The binder covers a surface of the DUF3052 domain-containing protein from Leptolinea where a stretch of β-strand meets helices and loops, mixing positively charged side chains with nonpolar ones. The binder itself is a miniprotein of 64 residues.

Target sequence: MGTPLSKKLQIKAGVTLHVVNVPHNLKEILIKDLEPTPVDFSGLEKPEAILIFVQNRQQVEEKIKQIMSVLKSVSLIWLAYPKGTSGVETDINRDILWKMMASYGYKPARMIAINEIWSGMRFSKI

Starting binder: QHYEFEEEKRIFLALLGPYEYFEYDGKIFRENYDNEDDVEEVPLLTPEERAAVRQYSPDYKFNQ

The predicted pose of the binder on its target:
């Protein structure tokens, strides 16, 4: 029992959440948790809201570079990364992710739990 | 005490330990981002908390 995920992610009614690099086992769970918010796992055409899953530094660099041109026009940007308590092998944490995103000109704007494994951090332009 | 926050009115200030610090209706709160029930008003920031706010939100004007 808790605040609905779409509300925690600050998604306005009718806005599609575009999800990048989602763990395969989470796709159906996210769709259900986000109802009635539409979720798109396959495209980034004119996105208004993006959630990017990153497990490590390499994925942060790869995904940000791949979609930087799209990110510059999006105001609702979330990165999901493994919690320190998750048991997932990772070389990122909250502070490292913040510093990496600062190098791309972004700063934290909100922090949530997505589930027991994943934390979510919203970023906005500096 | 129970708090209900409209997400669009929250103003992000800092992350420190398990907490997000934010301003809401002119007051500062901290909320455990893994446990929404762990939330309280912070009427006086400690030196460590003020340093975190300066780091994350360098343009924030403290209410002196």
């Amino acid at each position: 029992m808790g605040t609905p995920l779409s509300k925690k992610l600050q998604i306005k009614a009718g806005v599609t959440l575009h999800v990048v690099n989602v763990p395969h086992n989470l796709k159906e769970i996210l769709i259900k948790d986000l109802e009635p918010t539409p979720v798109d796992f396959s495209g980034l055409e004119k996105p208004e809201a993006i959630l990017i899953f990153v497990q490590n530094r390499q994925q942060v660099e790869e995904k940000i570079k791949q979609i930087m041109s799209v990110l510059k026009s999006v105001s609702l940007i979330w990165l999901a990364y493994p919690k320190g308590t998750s048991g997932v092998e990772t070389d990122i944490n909250r502070d490292i992710l913040w510093k990496m995103m600062a190098s791309y000109g972004y700063k934290p704007a909100r922090m949530i739990a997505i589930n027991e494994i994943w934390s979510g951090m919203r970023f906005s332009k500096i | 005490q129970h708090y209900e926050f409209e997400e669009e009115k929250r103003i992000f200030l800092a992350l420190l330990g398990p907490y997000e610090y934010f301003e809401y209706d002119g007051k500062i709160f901290r909320e455990n981002y893994d446990n929404e029930d762990d939330v309280e008003e912070v009427p006086l920031l400690t030196p460590e908390e003020r340093a975190a706010v300066r780091q994350y939100s360098p343009d924030y004007k403290f209410n002196q």

Every structure and outcome here is computed rather than measured, with each effect read from a comparison of predicted interfaces. Each round edits the current lead, which at first is the starting binder. Edits always refer to binder residues.

## Round 1: position 36

Would Glu36Asn be a step backward for this binder? Yes, predicted binding worsens. From its loop, Glu36 hydrogen-bonds to the target's Thr3, including its backbone, and forms a salt bridge with the target's Lys8. The shorter, neutral asparagine manages only a hydrogen bond to Lys8, and binder Glu7 slips away from target Lys7. Losing the charge pair is a plausible cause.

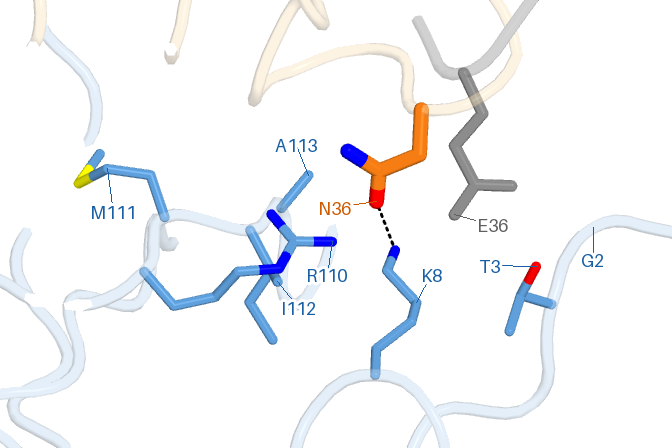
Glu36Asn near the target's Thr3 and Lys8, with the old side chain in gray, the new one in orange and target residues in blue. Here and below, any dashes link polar atoms that lie close in one sampled model; the text goes by what most predictions agree on, which may be fewer bonds.

## Round 2: position 55

What is the likely consequence of Gln55Met for target engagement? Probably no change. In the binder's helix, glutamine and methionine both rest against the target's Trp98, so that contact seems indifferent to whether the side chain ends in a polar group. The current lead keeps Gln55.

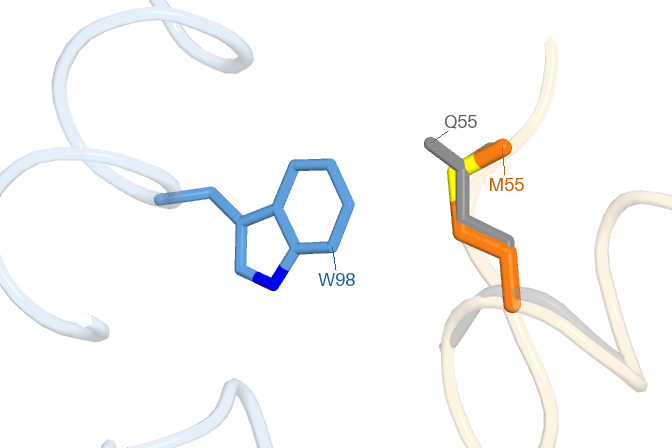
Gln55Met beside the target's Trp98.

## Round 3: position 36

What would you expect if Glu36Ser were tested against the target? Expect weaker binding. Serine is small and uncharged, and it holds neither of glutamate's target partners, Thr3 and Lys8. As with asparagine, the salt bridge is gone, so Glu36 stays.

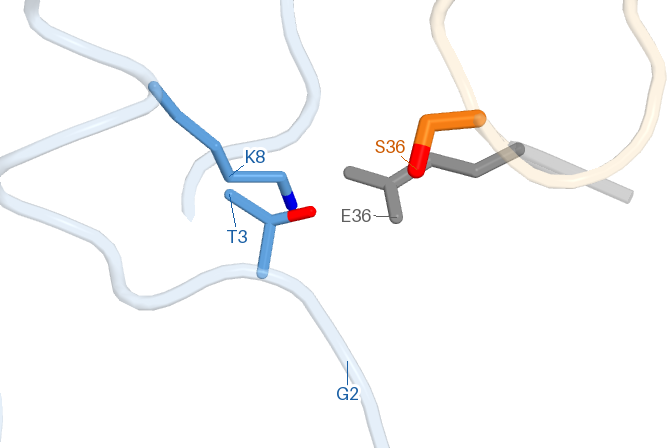
Glu36Ser with the target's Gly2, Thr3 and Lys8.

## Round 4: position 10

What does Arg10Met do to predicted affinity? It lowers it sharply. The binder's loop residue Arg10 lies against the target's Arg110, and separating like charges might sound helpful. Yet with methionine the binder has no reliable placement on the target. The contacts do not explain why, and the edit is dropped.

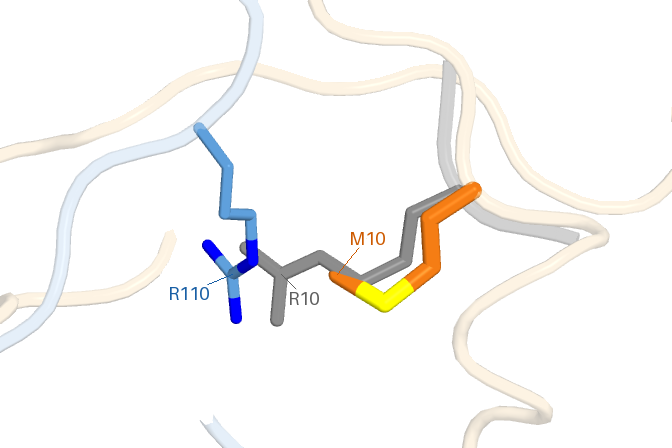
Arg10Met next to the target's Arg110.

## Round 5: positions 17, 31 and 33

Would Gly17Glu, Glu31Asp and Tyr33Phe together set the binder back? Yes, predicted binding is far worse, and no dependable complex emerges. In the current lead, Tyr33 and the backbone of Gly17 hydrogen-bond to target Arg94, while Glu31 pairs with target Arg110. The edits crowd a flexible loop position, shorten an acid and remove a hydroxyl, and any of these could be responsible.

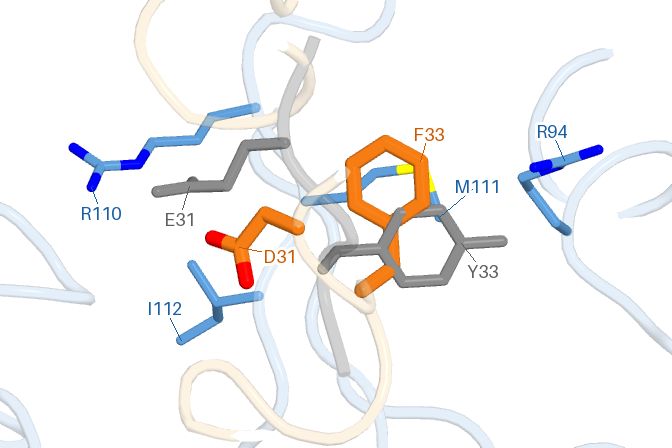
Tyr33Phe and Glu31Asp with the target's Arg94, Arg110, Met111 and Ile112.

## Round 6: position 55

How should Gln55Glu affect target engagement? It probably strengthens it. Glutamate keeps glutamine's contact with the target's Trp98 and adds a salt bridge to the target's Lys99, although binder Glu7 loses touch with target Lys7. Since neutral methionine made no difference here, the negative charge is the likely benefit. The variant with Glu55 becomes the current lead.

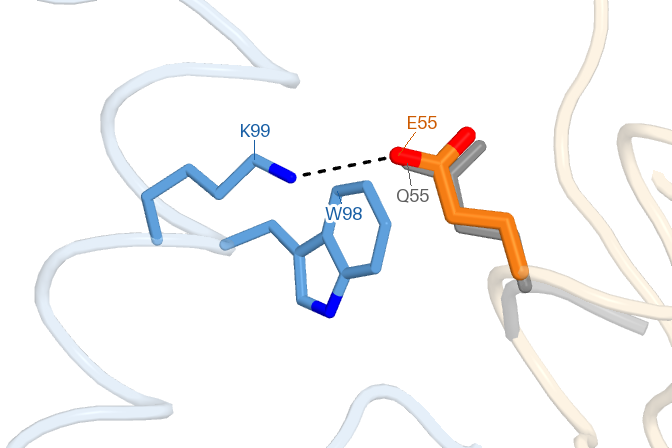
Gln55Glu beside the target's Trp98 and Lys99.

## Round 7: positions 12, 15 and 36

What would you expect from Phe12Met, Leu15Arg and Glu36Gln? Weaker binding, most likely. On the binder's first strand, Phe12 covers the target's Pro108 and Ala109, and Leu15 meets its Arg94, Met111 and Met121. Neither replacement keeps a steady contact. The binder docks differently, with Gln36 now touching target Met111 and Ile112 and hydrogen-bonding to Ser119. No single edit can be blamed, and all are discarded.

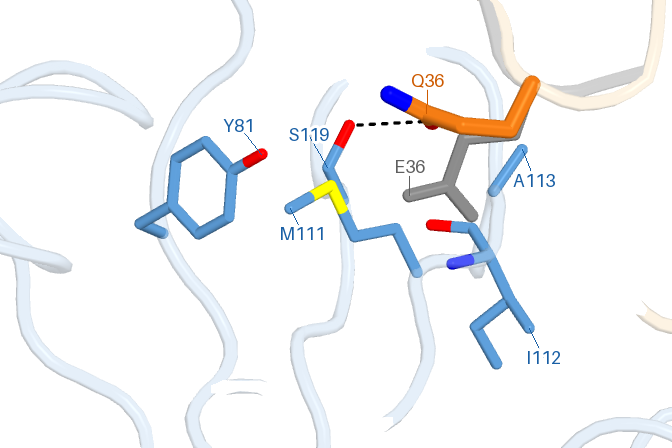
Glu36Gln near the target's Met111, Ile112 and Ser119, with the earlier binder superimposed.

## Round 8: position 34

What happens to predicted affinity with Asp34Pro? It falls steeply, and the binder's position becomes uncertain. Asp34 forms a salt bridge with the target's Lys83, which proline cannot do. Proline also constrains the loop right beside binder Tyr33, whose backbone bonds to that of target Ala113. Either effect may matter, and Asp34 remains.

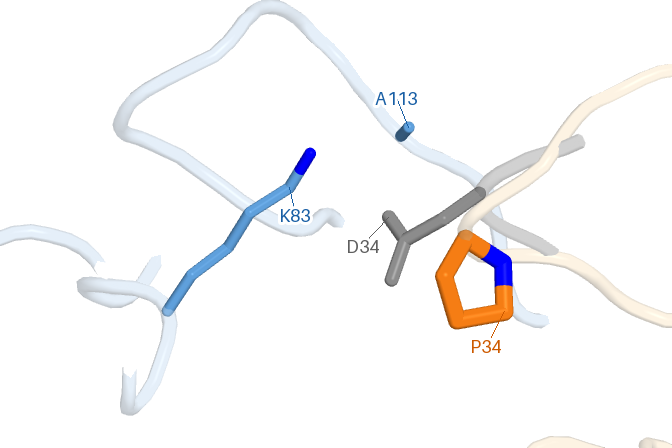
Asp34Pro with the target's Lys83 and Ala113.

## Round 9: positions 12, 20 and 55

Are Phe12Val, Glu20Arg and Glu55Phe a step backward? Yes, a large one in the prediction, with no credible docking left. Glu20, on the binder's second strand, pairs with target Arg110 and hydrogen-bonds to the backbone of target Met111, so arginine there would face a like charge. Valine offers less cover for target Pro108, and phenylalanine cannot pair with target Lys99. The edits cannot be judged separately, and none is kept.

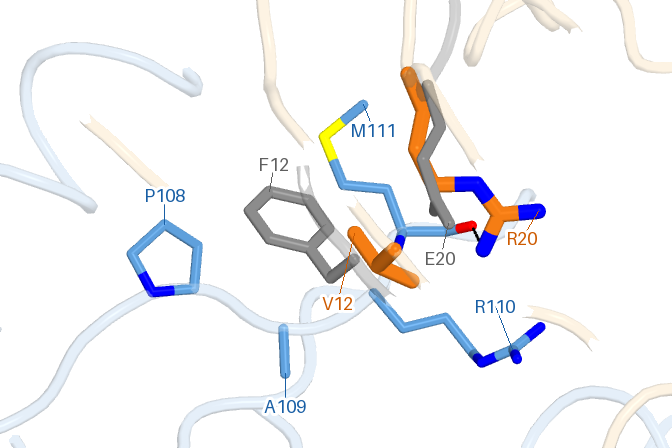
Glu20Arg and Phe12Val along the target's Pro108, Ala109, Arg110 and Met111.

## Round 10: positions 7, 31 and 36

What would Glu7Gln, Glu31Tyr and Glu36Arg mean for target engagement? Probably much weaker engagement, as the binder no longer settles convincingly anywhere. In the current lead, Glu7 and Glu31 pair with the target's Arg110, Glu7 also hydrogen-bonds to its Gln10, and Glu36 pairs with its Lys8. Removing these acids and adding a base plausibly spoils the match to a positive surface. The set is dropped.

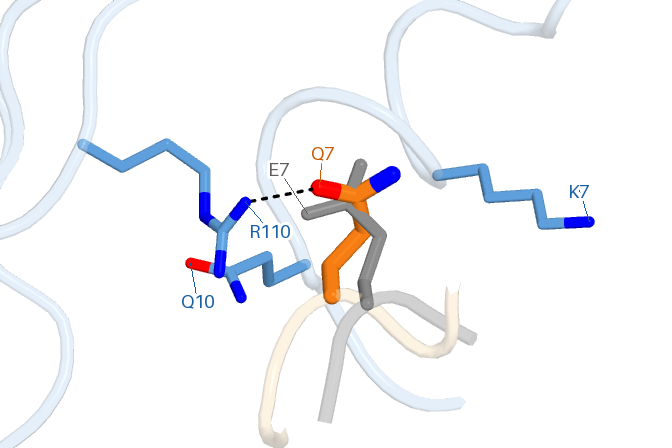
Glu7Gln near the target's Lys7, Gln10 and Arg110.

## Round 11: positions 12, 31 and 56

What should you expect of Phe12Leu, Glu31Ala and Tyr56Arg? Expect weaker binding. Leu12 still covers target Pro108 and Ala109, but Ala31 gives up the salt bridge to target Arg110. Like the tyrosine before it, Arg56 touches the target's Trp98 and Pro108. It adds a hydrogen bond to the Pro108 backbone but brings positive charge close to target Lys107.

Elsewhere, binder Leu15 and Glu20 gain contacts, while Tyr33 loses its hydrogen bond to target Arg94 and Glu36 its salt bridge to target Lys8. The polar losses may outweigh the gains, and the current lead stands.

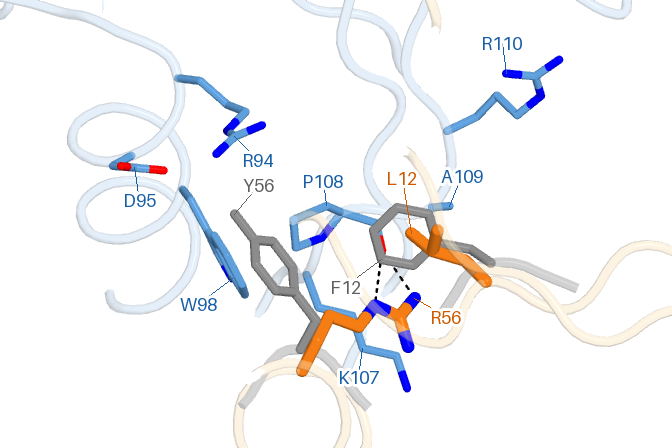
Tyr56Arg and Phe12Leu around the target's Trp98, Lys107, Pro108 and Ala109.

## Round 12: positions 10, 15 and 33

Where do Arg10Tyr, Leu15Glu and Tyr33Leu take predicted affinity? Far down, with no trustworthy arrangement of the complex. Glu15 would put a charge where leucine meets the target's methionines, and Leu33 cannot supply tyrosine's side-chain hydrogen bond to target Arg94. Replacing binder Arg10 was already costly alone, so the cause stays open. None of these edits is kept.

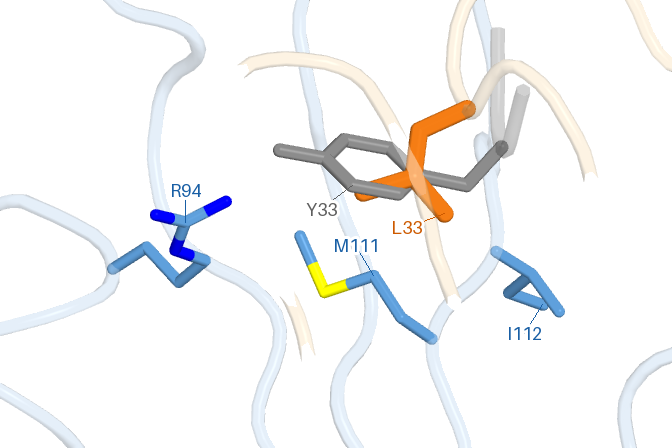
Tyr33Leu, overlaid on the earlier design, with the target's Arg94, Met111 and Ile112.

## Round 13: position 10

Would Arg10Trp cost this binder ground? Yes, predicted binding is far worse. Tryptophan lies against the target's Arg110 without arginine's like charge, but binder Glu36 loses its salt bridge to target Lys8. The local contacts do not account for so large a drop, and Arg10 stays.

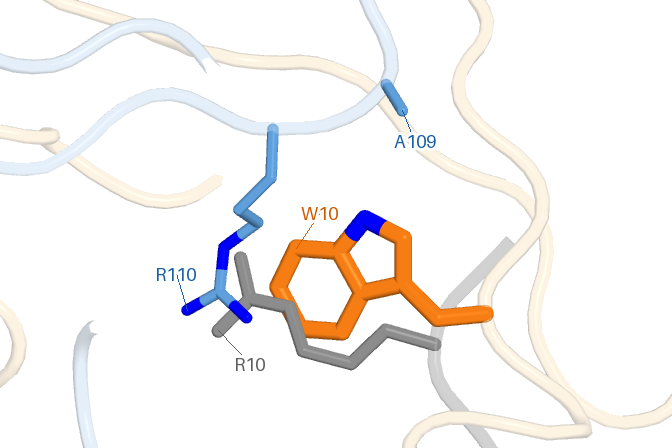
Arg10Trp beside the target's Ala109 and Arg110.

## Round 14: position 56

What consequence would you predict for Tyr56Met? Probably much stronger engagement. Tyr56, in the binder's helix, touches the target's Trp98 and Pro108. Methionine keeps the Trp98 contact, and binder Tyr33 gains one with target Ile112. A slimmer, flexible nonpolar side chain may let the binder seat better, though these modest shifts hardly explain the size of the gain. Met56 joins Glu55 in the current lead.

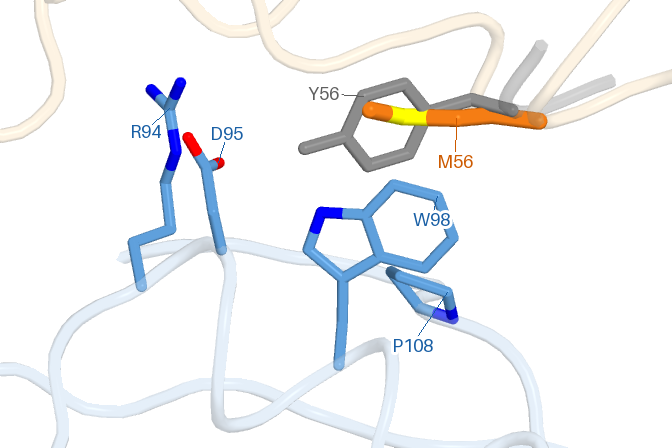
Tyr56Met near the target's Trp98 and Pro108.

## Round 15: position 10

What would you expect from Arg10Trp now that Met56 is in place? Much weaker binding is again predicted. Trp10 takes over the contact with target Arg110, and once more the salt bridge between binder Glu36 and target Lys8 disappears. Met56 does not rescue the edit, which is set aside.

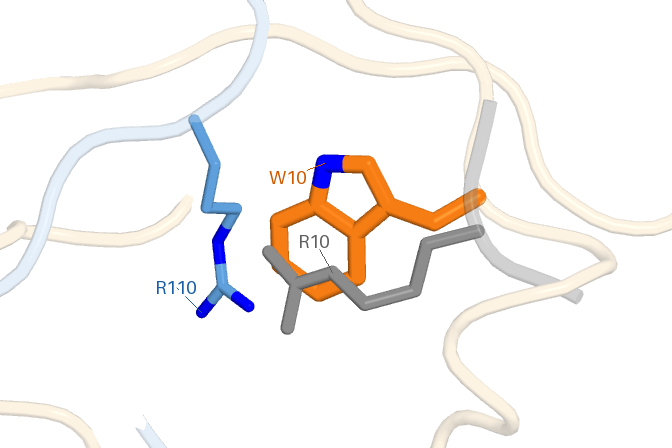
Arg10Trp against the target's Arg110.

## Round 16: positions 8, 10 and 20

What do Glu8Asp, Arg10Trp and Glu20Gln do to predicted affinity? They raise it, and all three enter the current lead. Position 8 has no steady target contact with either acid, and Trp10 again leans on target Arg110. Gln20 gives up glutamate's salt bridge to Arg110, but keeps the hydrogen bond to the backbone of target Met111 and now nestles against that residue.

Binder Tyr33 also closes against target Arg94, while Glu7 loses its polar bonds to target Gln10 and Arg110, and Leu15 leaves target Met121. Because Arg10Trp alone was unfavorable, its company evidently matters. Perhaps binder Arg10 offsets nearby acids and becomes dispensable once Glu20 is neutral, but no variant separates Gln20 from Asp8.

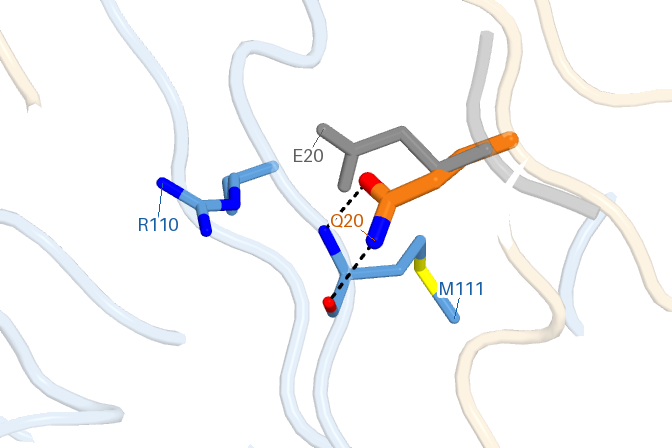
Glu20Gln with the target's Arg110 and Met111.

## Round 17: positions 7, 15 and 33

Would Glu7Arg, Leu15Phe and Tyr33Phe be a step backward? Yes, predicted binding worsens, despite a broader footprint. Phe15 adds the target's Trp98, Pro108 and Met121 to leucine's partners, and binder Trp10 gains a hydrogen bond to the backbone of target Ala109. Arg7 bonds to the backbone of target Gln10 but approaches the positive Lys12 and Arg122, while Phe33 loses the hydrogen bond to target Arg94. Repulsion or the missing hydroxyl could be at fault, and the current lead is unchanged.

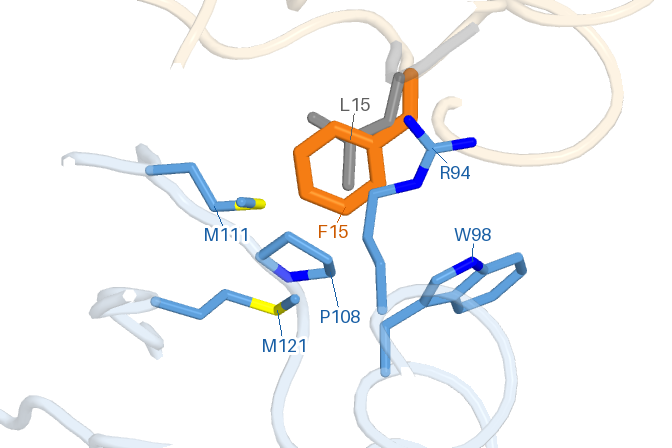
Leu15Phe among the target's Arg94, Trp98, Pro108, Met111 and Met121.

## Round 18: position 36

How is Glu36Pro likely to affect target engagement? Probably very little. Proline abandons the hydrogen bonds to target Thr3 and makes no steady contact of its own. In this lead Glu36 already lacks the salt bridge to target Lys8, which may be why replacing it costs less than it did with asparagine or serine. With no gain, Glu36 stays.

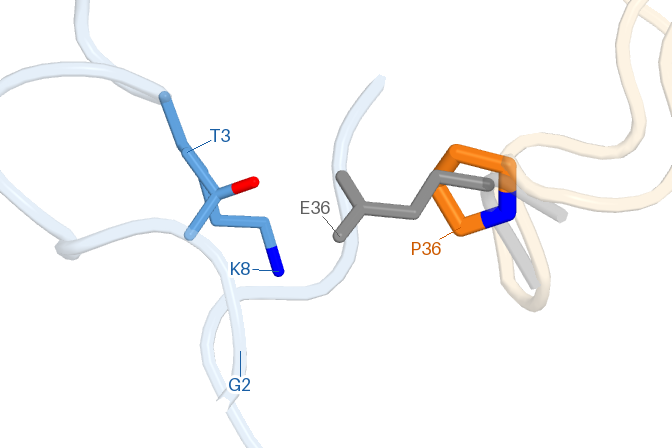
Glu36Pro near the target's Gly2, Thr3 and Lys8.

## What the target asks of a binder

The best design comes from round 16 and carries Glu8Asp, Arg10Trp, Glu20Gln, Gln55Glu and Tyr56Met. Its interface is modelled with confidence, and it is predicted to bind far better than the starting binder.

Final binder: QHYEFEEDKWIFLALLGPYQYFEYDGKIFRENYDNEDDVEEVPLLTPEERAAVREMSPDYKFNQ

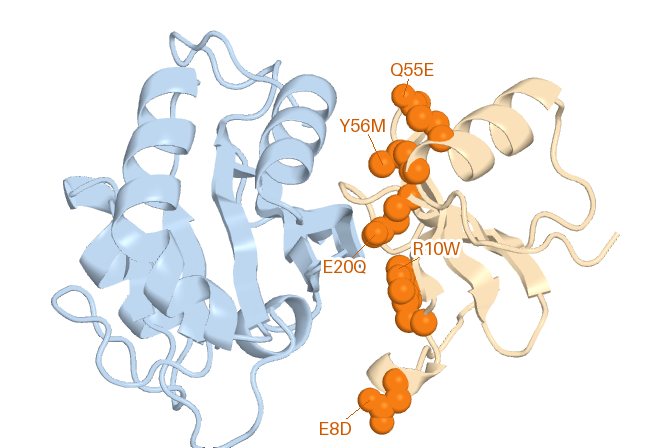
The final complex, with the target in pale blue, the binder in pale orange and side chains that differ from the start as orange spheres.

The predictions favor methionine at binder position 56, touching the target's Trp98 and, in the final model, Pro108. Next to it they favor glutamate at 55, although its salt bridge to target Lys99 is not evident in that model. Asp34, paired with target Lys83, is worth keeping, and an acid at 36 seems useful chiefly when it reaches target Lys8.

The center of the modelled interface rests on nonpolar Phe12 and Leu15 over the target's Pro108, Ala109 and Met111, with Gly17 and Tyr33 bonding to its Arg94. These binder positions were edited only in combinations, so their individual needs are less certain. Trp10 against target Arg110 is favored only together with Asp8 and Gln20, the latter bonding to the backbone of target Met111.

The predictions discourage replacing Arg10 on its own or placing proline at 34. Every combination that introduced an arginine toward this positive surface also fared worse, even when it added contacts.